Designing a minibinder for a phage tail assembly protein

A phenylalanine stands out at this site on a phage tail assembly protein from Vibrionaceae. It shares a mostly helical surface with a tryptophan, small nonpolar side chains and polar neighbors. The binder is a 79-residue helical miniprotein. Every structure and binding effect described here is computed, not measured.

Target sequence: MTNPIKDKGQTKVVTLAEPIEKEVKGEMVTIEKVELTKPHSGHLRGVNLNDICQADFDAGKTVIPRISELDERDMLNLDPANWAPLLTALATFFVNTGR

Starting binder: SDEEEIARLERRIDRLEARVEALKKKKIGSPRIEMKVAVLAYRVRYMRDRVTDEDLRDEVRQLIKNTAAAIAKVERAVQ

Predicted structure:
């Protein structure tokens, strides 16, 4: 997918362990990969960064919809197998140093 | 070595999984604890297959400690 989001240093693509099937505009779509945009302070409002790194469901449910194509309903219905790759990719925005 | 540390982390996670399974056999489910154990298993595989910095390893060690404490709290409530 050609992504209007800016260059490669600002996004991470997460391959889901269990594809998401959802209805969009009356048609069923399958989401196999989720693109996460690098979070900024507005995306992190109301969220403790330590909770993100510590696999907190409420933190992930709050931030991931702000930086991806998934919405909050998708997060509430998310297969547990998909939480691990999504939360890990999210955490890696903050654990890599050198920037 | 990194391989030895990753193997040690895997063994700690295996023990957490066993404790969670024992609770499930007693009909005591904790979806949030199960999610944390799944995240741990995934992150250790992530580190094994990739070059990671020490910060991710520190977060895994911390998550292991916090998950173990959560499991222990549930185990105490069952006794």

The binder's second helix runs from target Phe57 and Trp83 toward Thr88 and Thr92, while its third helix meets target Gln54 and Val95. Each candidate is made from the best design so far, called the reference, and compared with it. At first, the reference is the starting binder.

Candidate 1, R32P/D55E, is a far poorer predicted binder. In the reference, binder Arg32 on helix 2 lies against target Phe57 and forms a salt bridge with Asp58, while binder Asp55 on helix 3 touches target Val95. The mutant has no reliable placement on the target. Proline cannot keep the salt bridge and may disturb the helix, though the longer glutamate could also contribute.

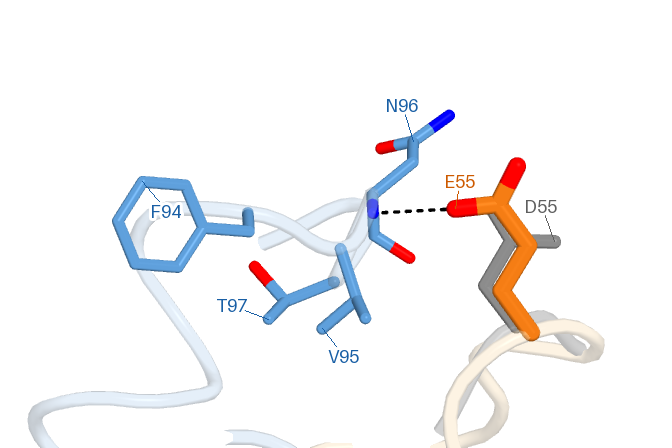
D55E near target Phe94, Val95 and Asn96, with the old side chain in gray, the new one in orange and target residues in blue. Here and below, any dashes link polar atoms that lie close in one sampled model; the text goes by what most predictions agree on, which may be fewer bonds.

Candidate 2, R32M/K36I/V39Y/N66H, is expected to hurt badly. It removes the charge of binder Arg32 and the Lys36 amine that hydrogen-bonds to the backbone of target Gln54. Binder Asn66 also bonds to Gln54 in the reference, and Val39 nestles against target Ala55 and Ala84, where tyrosine may be too large. No dependable complex emerges to separate these effects.

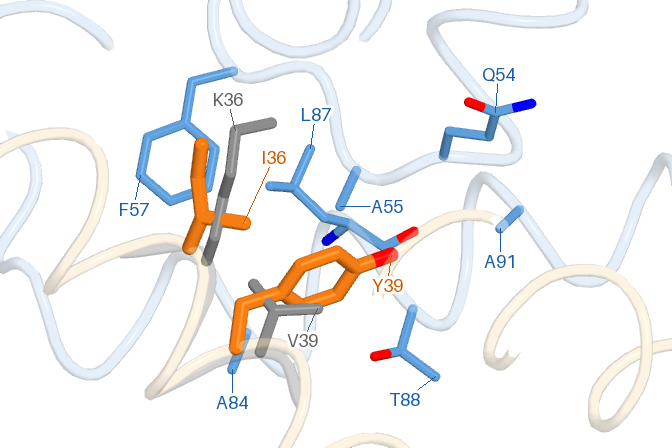
V39Y and K36I with target Gln54, Ala55, Phe57 and Ala84.

Candidate 3, Y42R/R43N, is computed to be strongly unfavorable. On helix 2, binder Tyr42 covers target Ala84, Pro85 and Thr88, and binder Arg43 hydrogen-bonds to target Thr88 and the backbone of Cys53 and Leu87. The new contacts are uncertain, but asparagine is probably too short to bridge these parts of the target.

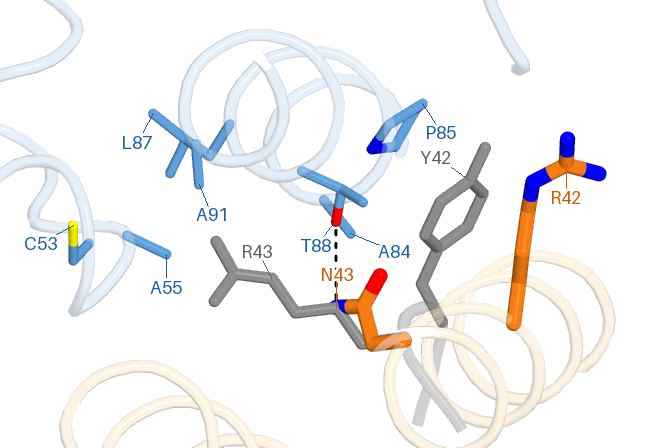
R43N and Y42R with target Cys53, Ala84, Pro85, Leu87 and Thr88.

With Q62S/L63P, candidate 4 has lower predicted affinity. Binder Gln62 and Leu63, both on helix 3, normally rest against target Gln54, and the Leu63 backbone hydrogen-bonds to it. Serine offers less surface and a mid-helix proline tends to make a kink, which may be why the mutant finds no convincing binding position.

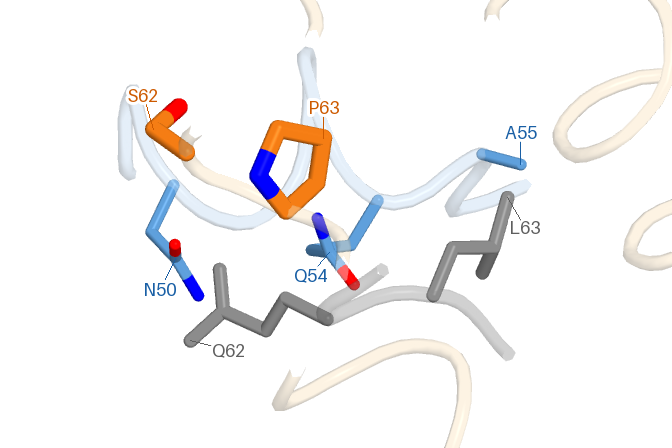
Q62S and L63P laid onto the reference pose, beside target Asn50, Gln54 and Ala55.

Candidate 5, Y42H/R43F, is predicted to be deleterious. Histidine is smaller than the tyrosine that lies over target Ala84 and Pro85, and phenylalanine cannot donate the hydrogen bonds of binder Arg43. The binding geometry is unresolved, but a nonpolar ring seems a poor partner for the target's backbone oxygens.

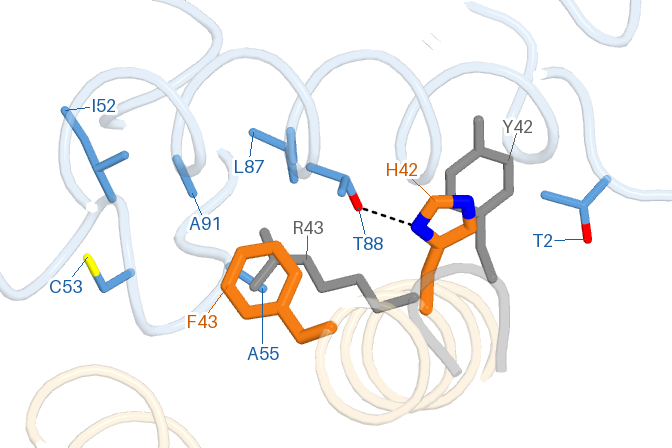
R43F and Y42H with target Cys53, Ala55, Leu87 and Thr88.

Candidate 6, M35L/R43E/D55E/E59D, is a poorer predicted binder, with no trustworthy pose. In the reference, binder Met35 on helix 2 touches target Phe57 and Trp83, and binder Glu59 on helix 3 engages target Cys53 and Gln54. Most of these mutations are conservative, so suspicion falls on R43E, which replaces a hydrogen-bond donor with an acid near backbone oxygens. Its effect is not isolated, however.

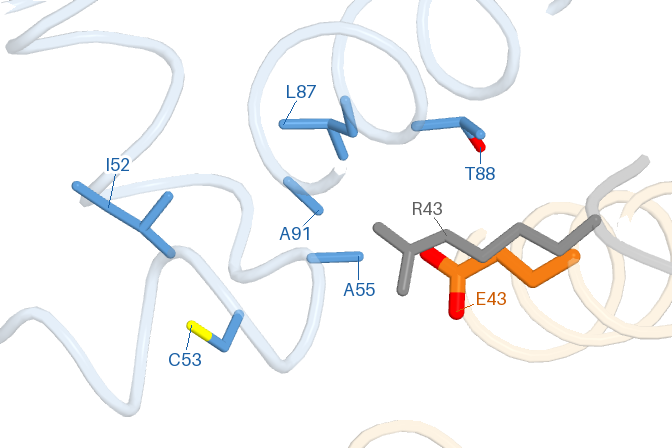
R43E with target Ile52, Cys53, Leu87 and Thr88.

Candidate 7, M35Y/A38F, is expected to hurt a great deal. Flexible binder Met35 fits against the target's aromatic rings, while Ala38, a turn along the helix, only grazes target Ala84. Adding bulky rings at both positions may hold the helix off the surface, although the modelled complex is too uncertain to show this.

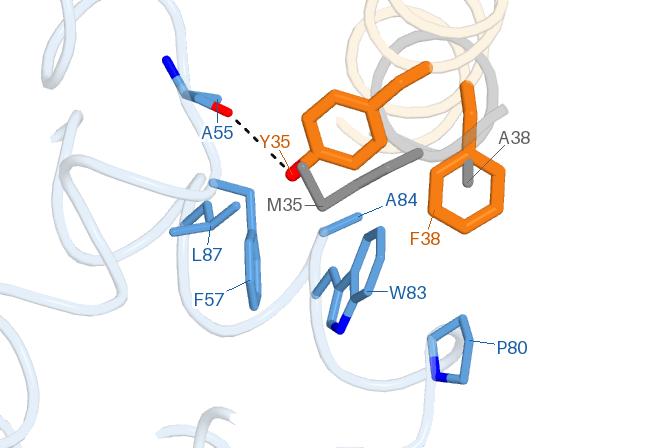
M35Y and A38F with target Phe57, Pro80, Trp83 and Ala84.

Candidate 8, V20S/Y42Q/E59M/N66F, is a far better predicted binder and becomes the reference. The binder shifts on the target. Where Glu59 hydrogen-bonded to target Gln54, Met59 lies against target Thr92 and Val95, and its backbone bonds to that of Asn96. Binder Phe66 trades the asparagine's hydrogen bond to Gln54 for packing across target Cys53, Gln54 and Val95. Binder Gln42 keeps only the tyrosine's contact with target Ala84, and position 20, on helix 1, has no steady contact before or after.

In the new pose, binder Lys36 and Val39 both reach target Phe57, and Lys36 takes over from Val39 against target Ala55. Binder Asp55 leaves target Val95, and binder Arg43 stops packing against target Thr88 but keeps its hydrogen bonds. Better nonpolar coverage by helix 3 is a plausible source of the gain, but no single mutation can be credited.

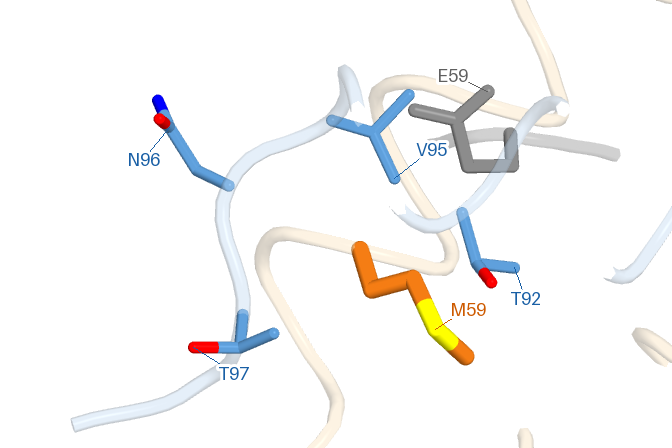
E59M with target Thr92, Val95 and Asn96, the old binder laid onto the new pose.

Predicted affinity is much lower for candidate 9, L40S/F66D. Binder Leu40 on helix 2 merely brushes target Ala55, whereas Phe66 covers the patch around target Cys53 and Val95. Aspartate would be costly to bury there, and serine may weaken the binder's own packing. The mutant cannot be placed reliably, so both explanations are inferences.

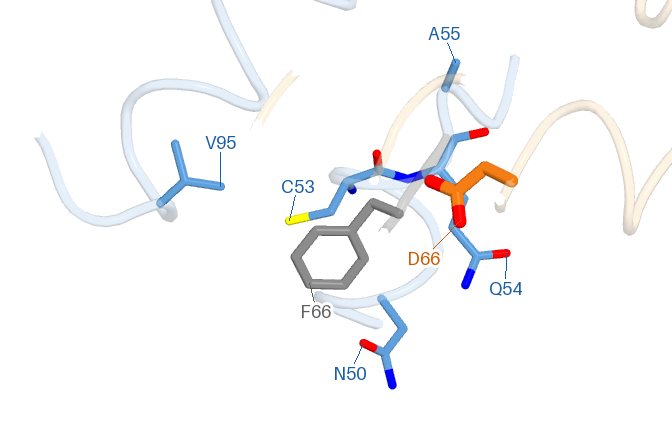
F66D laid onto the reference pose, near target Cys53, Gln54 and Val95.

Candidate 10, L40M/R43I/Y46N/L56R, is computed to be highly unfavorable and yields no clear binding arrangement. Isoleucine cannot reproduce the hydrogen bonds of binder Arg43, and asparagine lacks the ring that binder Tyr46, on helix 2, sets against target Thr88. Those losses may matter more than the changes at binder Leu40 and Leu56, which only skim target Ala55 and Gly98, respectively.

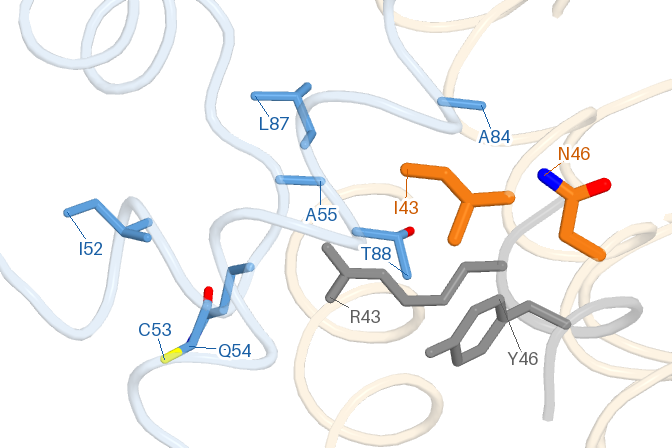
R43I and Y46N laid onto the reference pose, with target Cys53, Leu87 and Thr88.

Candidate 11, Y46W/D55L, is predicted to be strongly deleterious. The pose shifts, and binder Trp46 meets target Thr92 instead of Thr88. Binder Leu55 makes no lasting contact, whereas the Asp55 backbone bonded to that of target Gly98. The losses spread along helix 2, as Met35 leaves target Trp83, Lys36 stops packing against target Ala55, and Arg43 loses its bond to target Leu87. A local change can apparently pull a whole helix out of alignment.

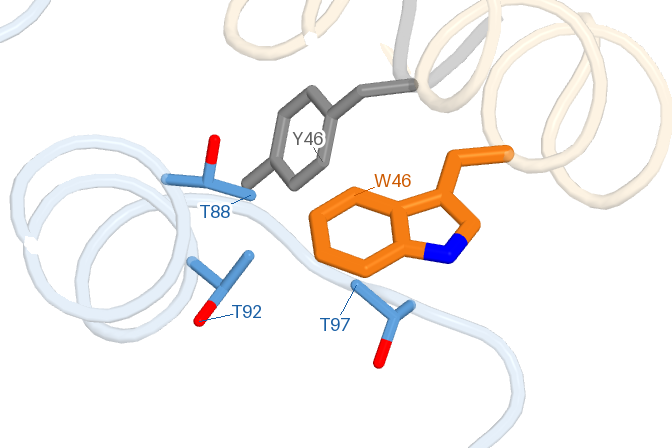
Y46W with target Thr88, Thr92 and Thr97, the old binder laid onto the new pose.

Candidate 12, A38N/L56A, is expected to help, and both mutations pass into the reference. Binder position 38 has no persistent target contact as either alanine or asparagine. Trimming Leu56 on helix 3 only removes a glancing touch with target Gly98. The contacts do not explain this gain.

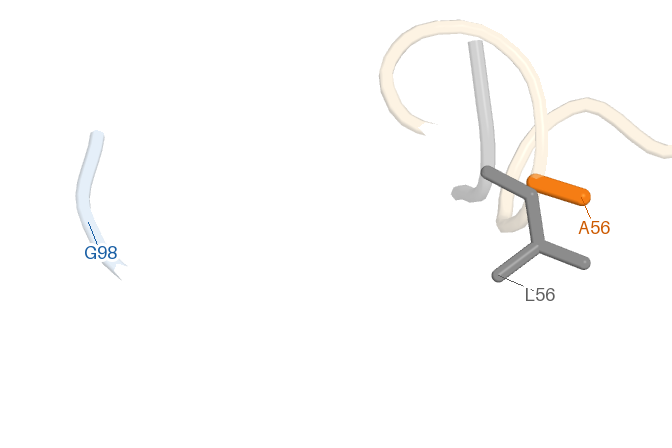
L56A near target Gly98.

Candidate 13, K36R/R43M, is a much poorer predicted binder. Binder Lys36 now hydrogen-bonds to the backbone of target Gln54 and Ala55 while lying along Ala55 and Phe57. Arginine keeps the charge there but changes the shape, and methionine at 43 keeps much of the length but loses the hydrogen-bonding tip. Without a credible pose, either could be responsible.

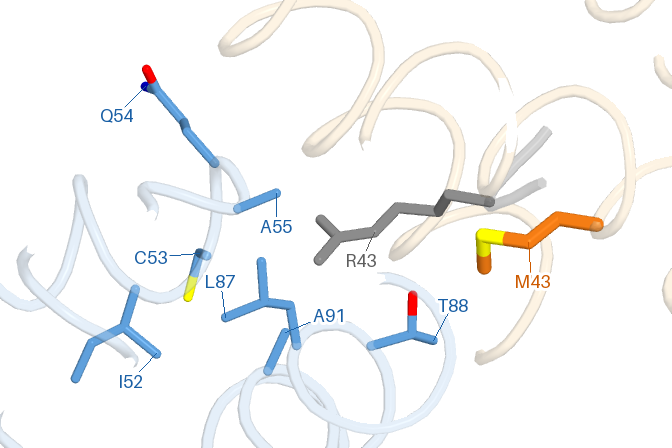
R43M laid onto the reference pose, among target Cys53, Leu87 and Thr88.

For candidate 14, K36R/A70G, predicted affinity is far lower. Binder Arg36 retains the bond to the target's Gln54 backbone and the contact with Phe57, but loses Ala55. On helix 3, Gly70 hardly reaches target Gln54, which Ala70 packed against, and binder Ala69 picks up that contact. Arginine may fit the backbone less well than lysine, and glycine may also loosen the helix.

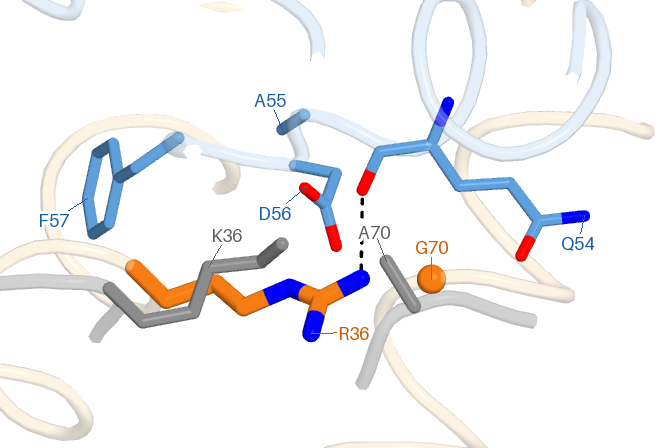
K36R and A70G with target Gln54, Ala55, Asp56 and Phe57.

Candidate 15, R32K/A70L, is expected to hurt severely, and its contacts cannot be assigned with confidence. Lysine could still pair with target Asp58, but it lacks arginine's flat end group, which suits a ring such as that of target Phe57. Leucine may also be too large where binder Ala70 meets target Gln54.

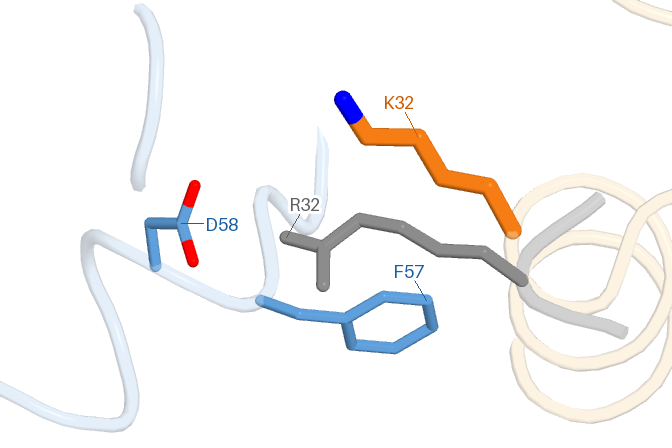
R32K beside target Phe57 and Asp58.

Candidate 16, D14A/A22E/R43L/A69Q, is computed to be very unfavorable and has no well-defined pose. Binder Asp14 and Ala22 sit on helix 1 without steady target contacts, and Ala69 only grazes target Gln54. Losing the hydrogen bonds of binder Arg43 is the likeliest cause, though the other mutations could affect the fold.

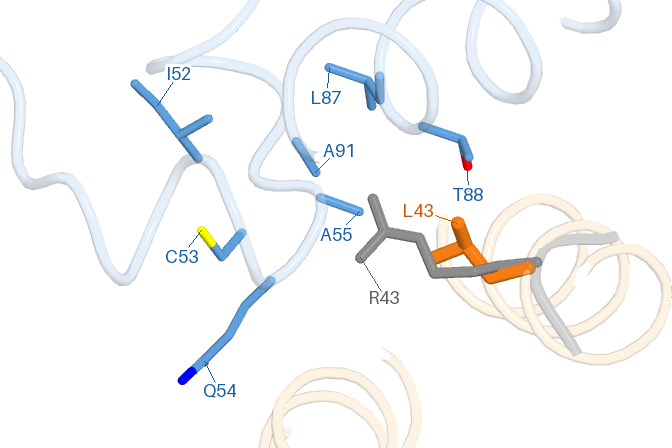
R43L laid onto the reference pose, with target Cys53, Leu87 and Thr88.

The best design overall is candidate 12, which carries V20S/A38N/Y42Q/L56A/E59M/N66F. It is a far better predicted binder than the start, and its interface is modelled with confidence.

Final binder: SDEEEIARLERRIDRLEARSEALKKKKIGSPRIEMKVNVLAQRVRYMRDRVTDEDARDMVRQLIKFTAAAIAKVERAVQ

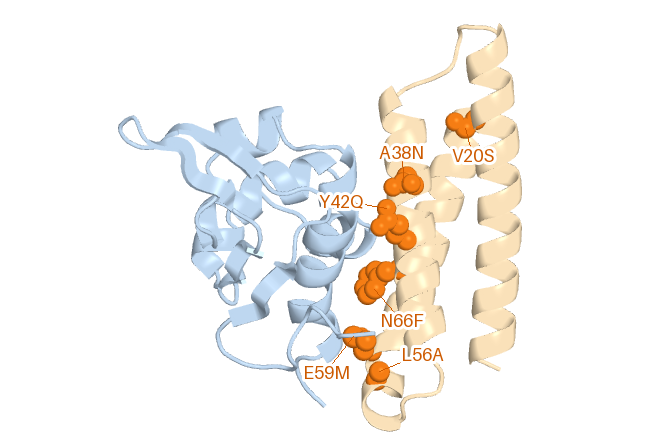
The final complex, with the target in pale blue, the binder in pale orange and side chains that differ from the start as orange spheres.

On binder helix 2, the predictions favor surrounding target Phe57 with Arg32, Met35, Lys36 and a compact Val39. Arg32 also pairs with target Asp58, Met35 and Val39 reach target Trp83, and Lys36 bonds to the backbone of target Gln54 and Ala55. Binder position 43 appears to need a long hydrogen-bond donor linking target Cys53, Leu87 and Thr88. Every candidate that replaces this arginine fares worse, though always alongside other mutations. Nearby, binder Gln42 and Tyr46 cover target Ala84 and Thr88.

On helix 3, the predictions favor a nonpolar face of Met59, Leu63 and Phe66 around target Val95. A small Ala70 sits against target Gln54, while binder Lys73 hydrogen-bonds to that residue and binder Gln62 to the backbone of target Val95. Because the mutations come in groups, the warnings are tentative. The predictions argue against proline or glycine in the contacting helices, larger rings at binder positions 35, 38, 39 and 46, an acid at 66, and treating lysine and arginine as interchangeable at 32 and 36.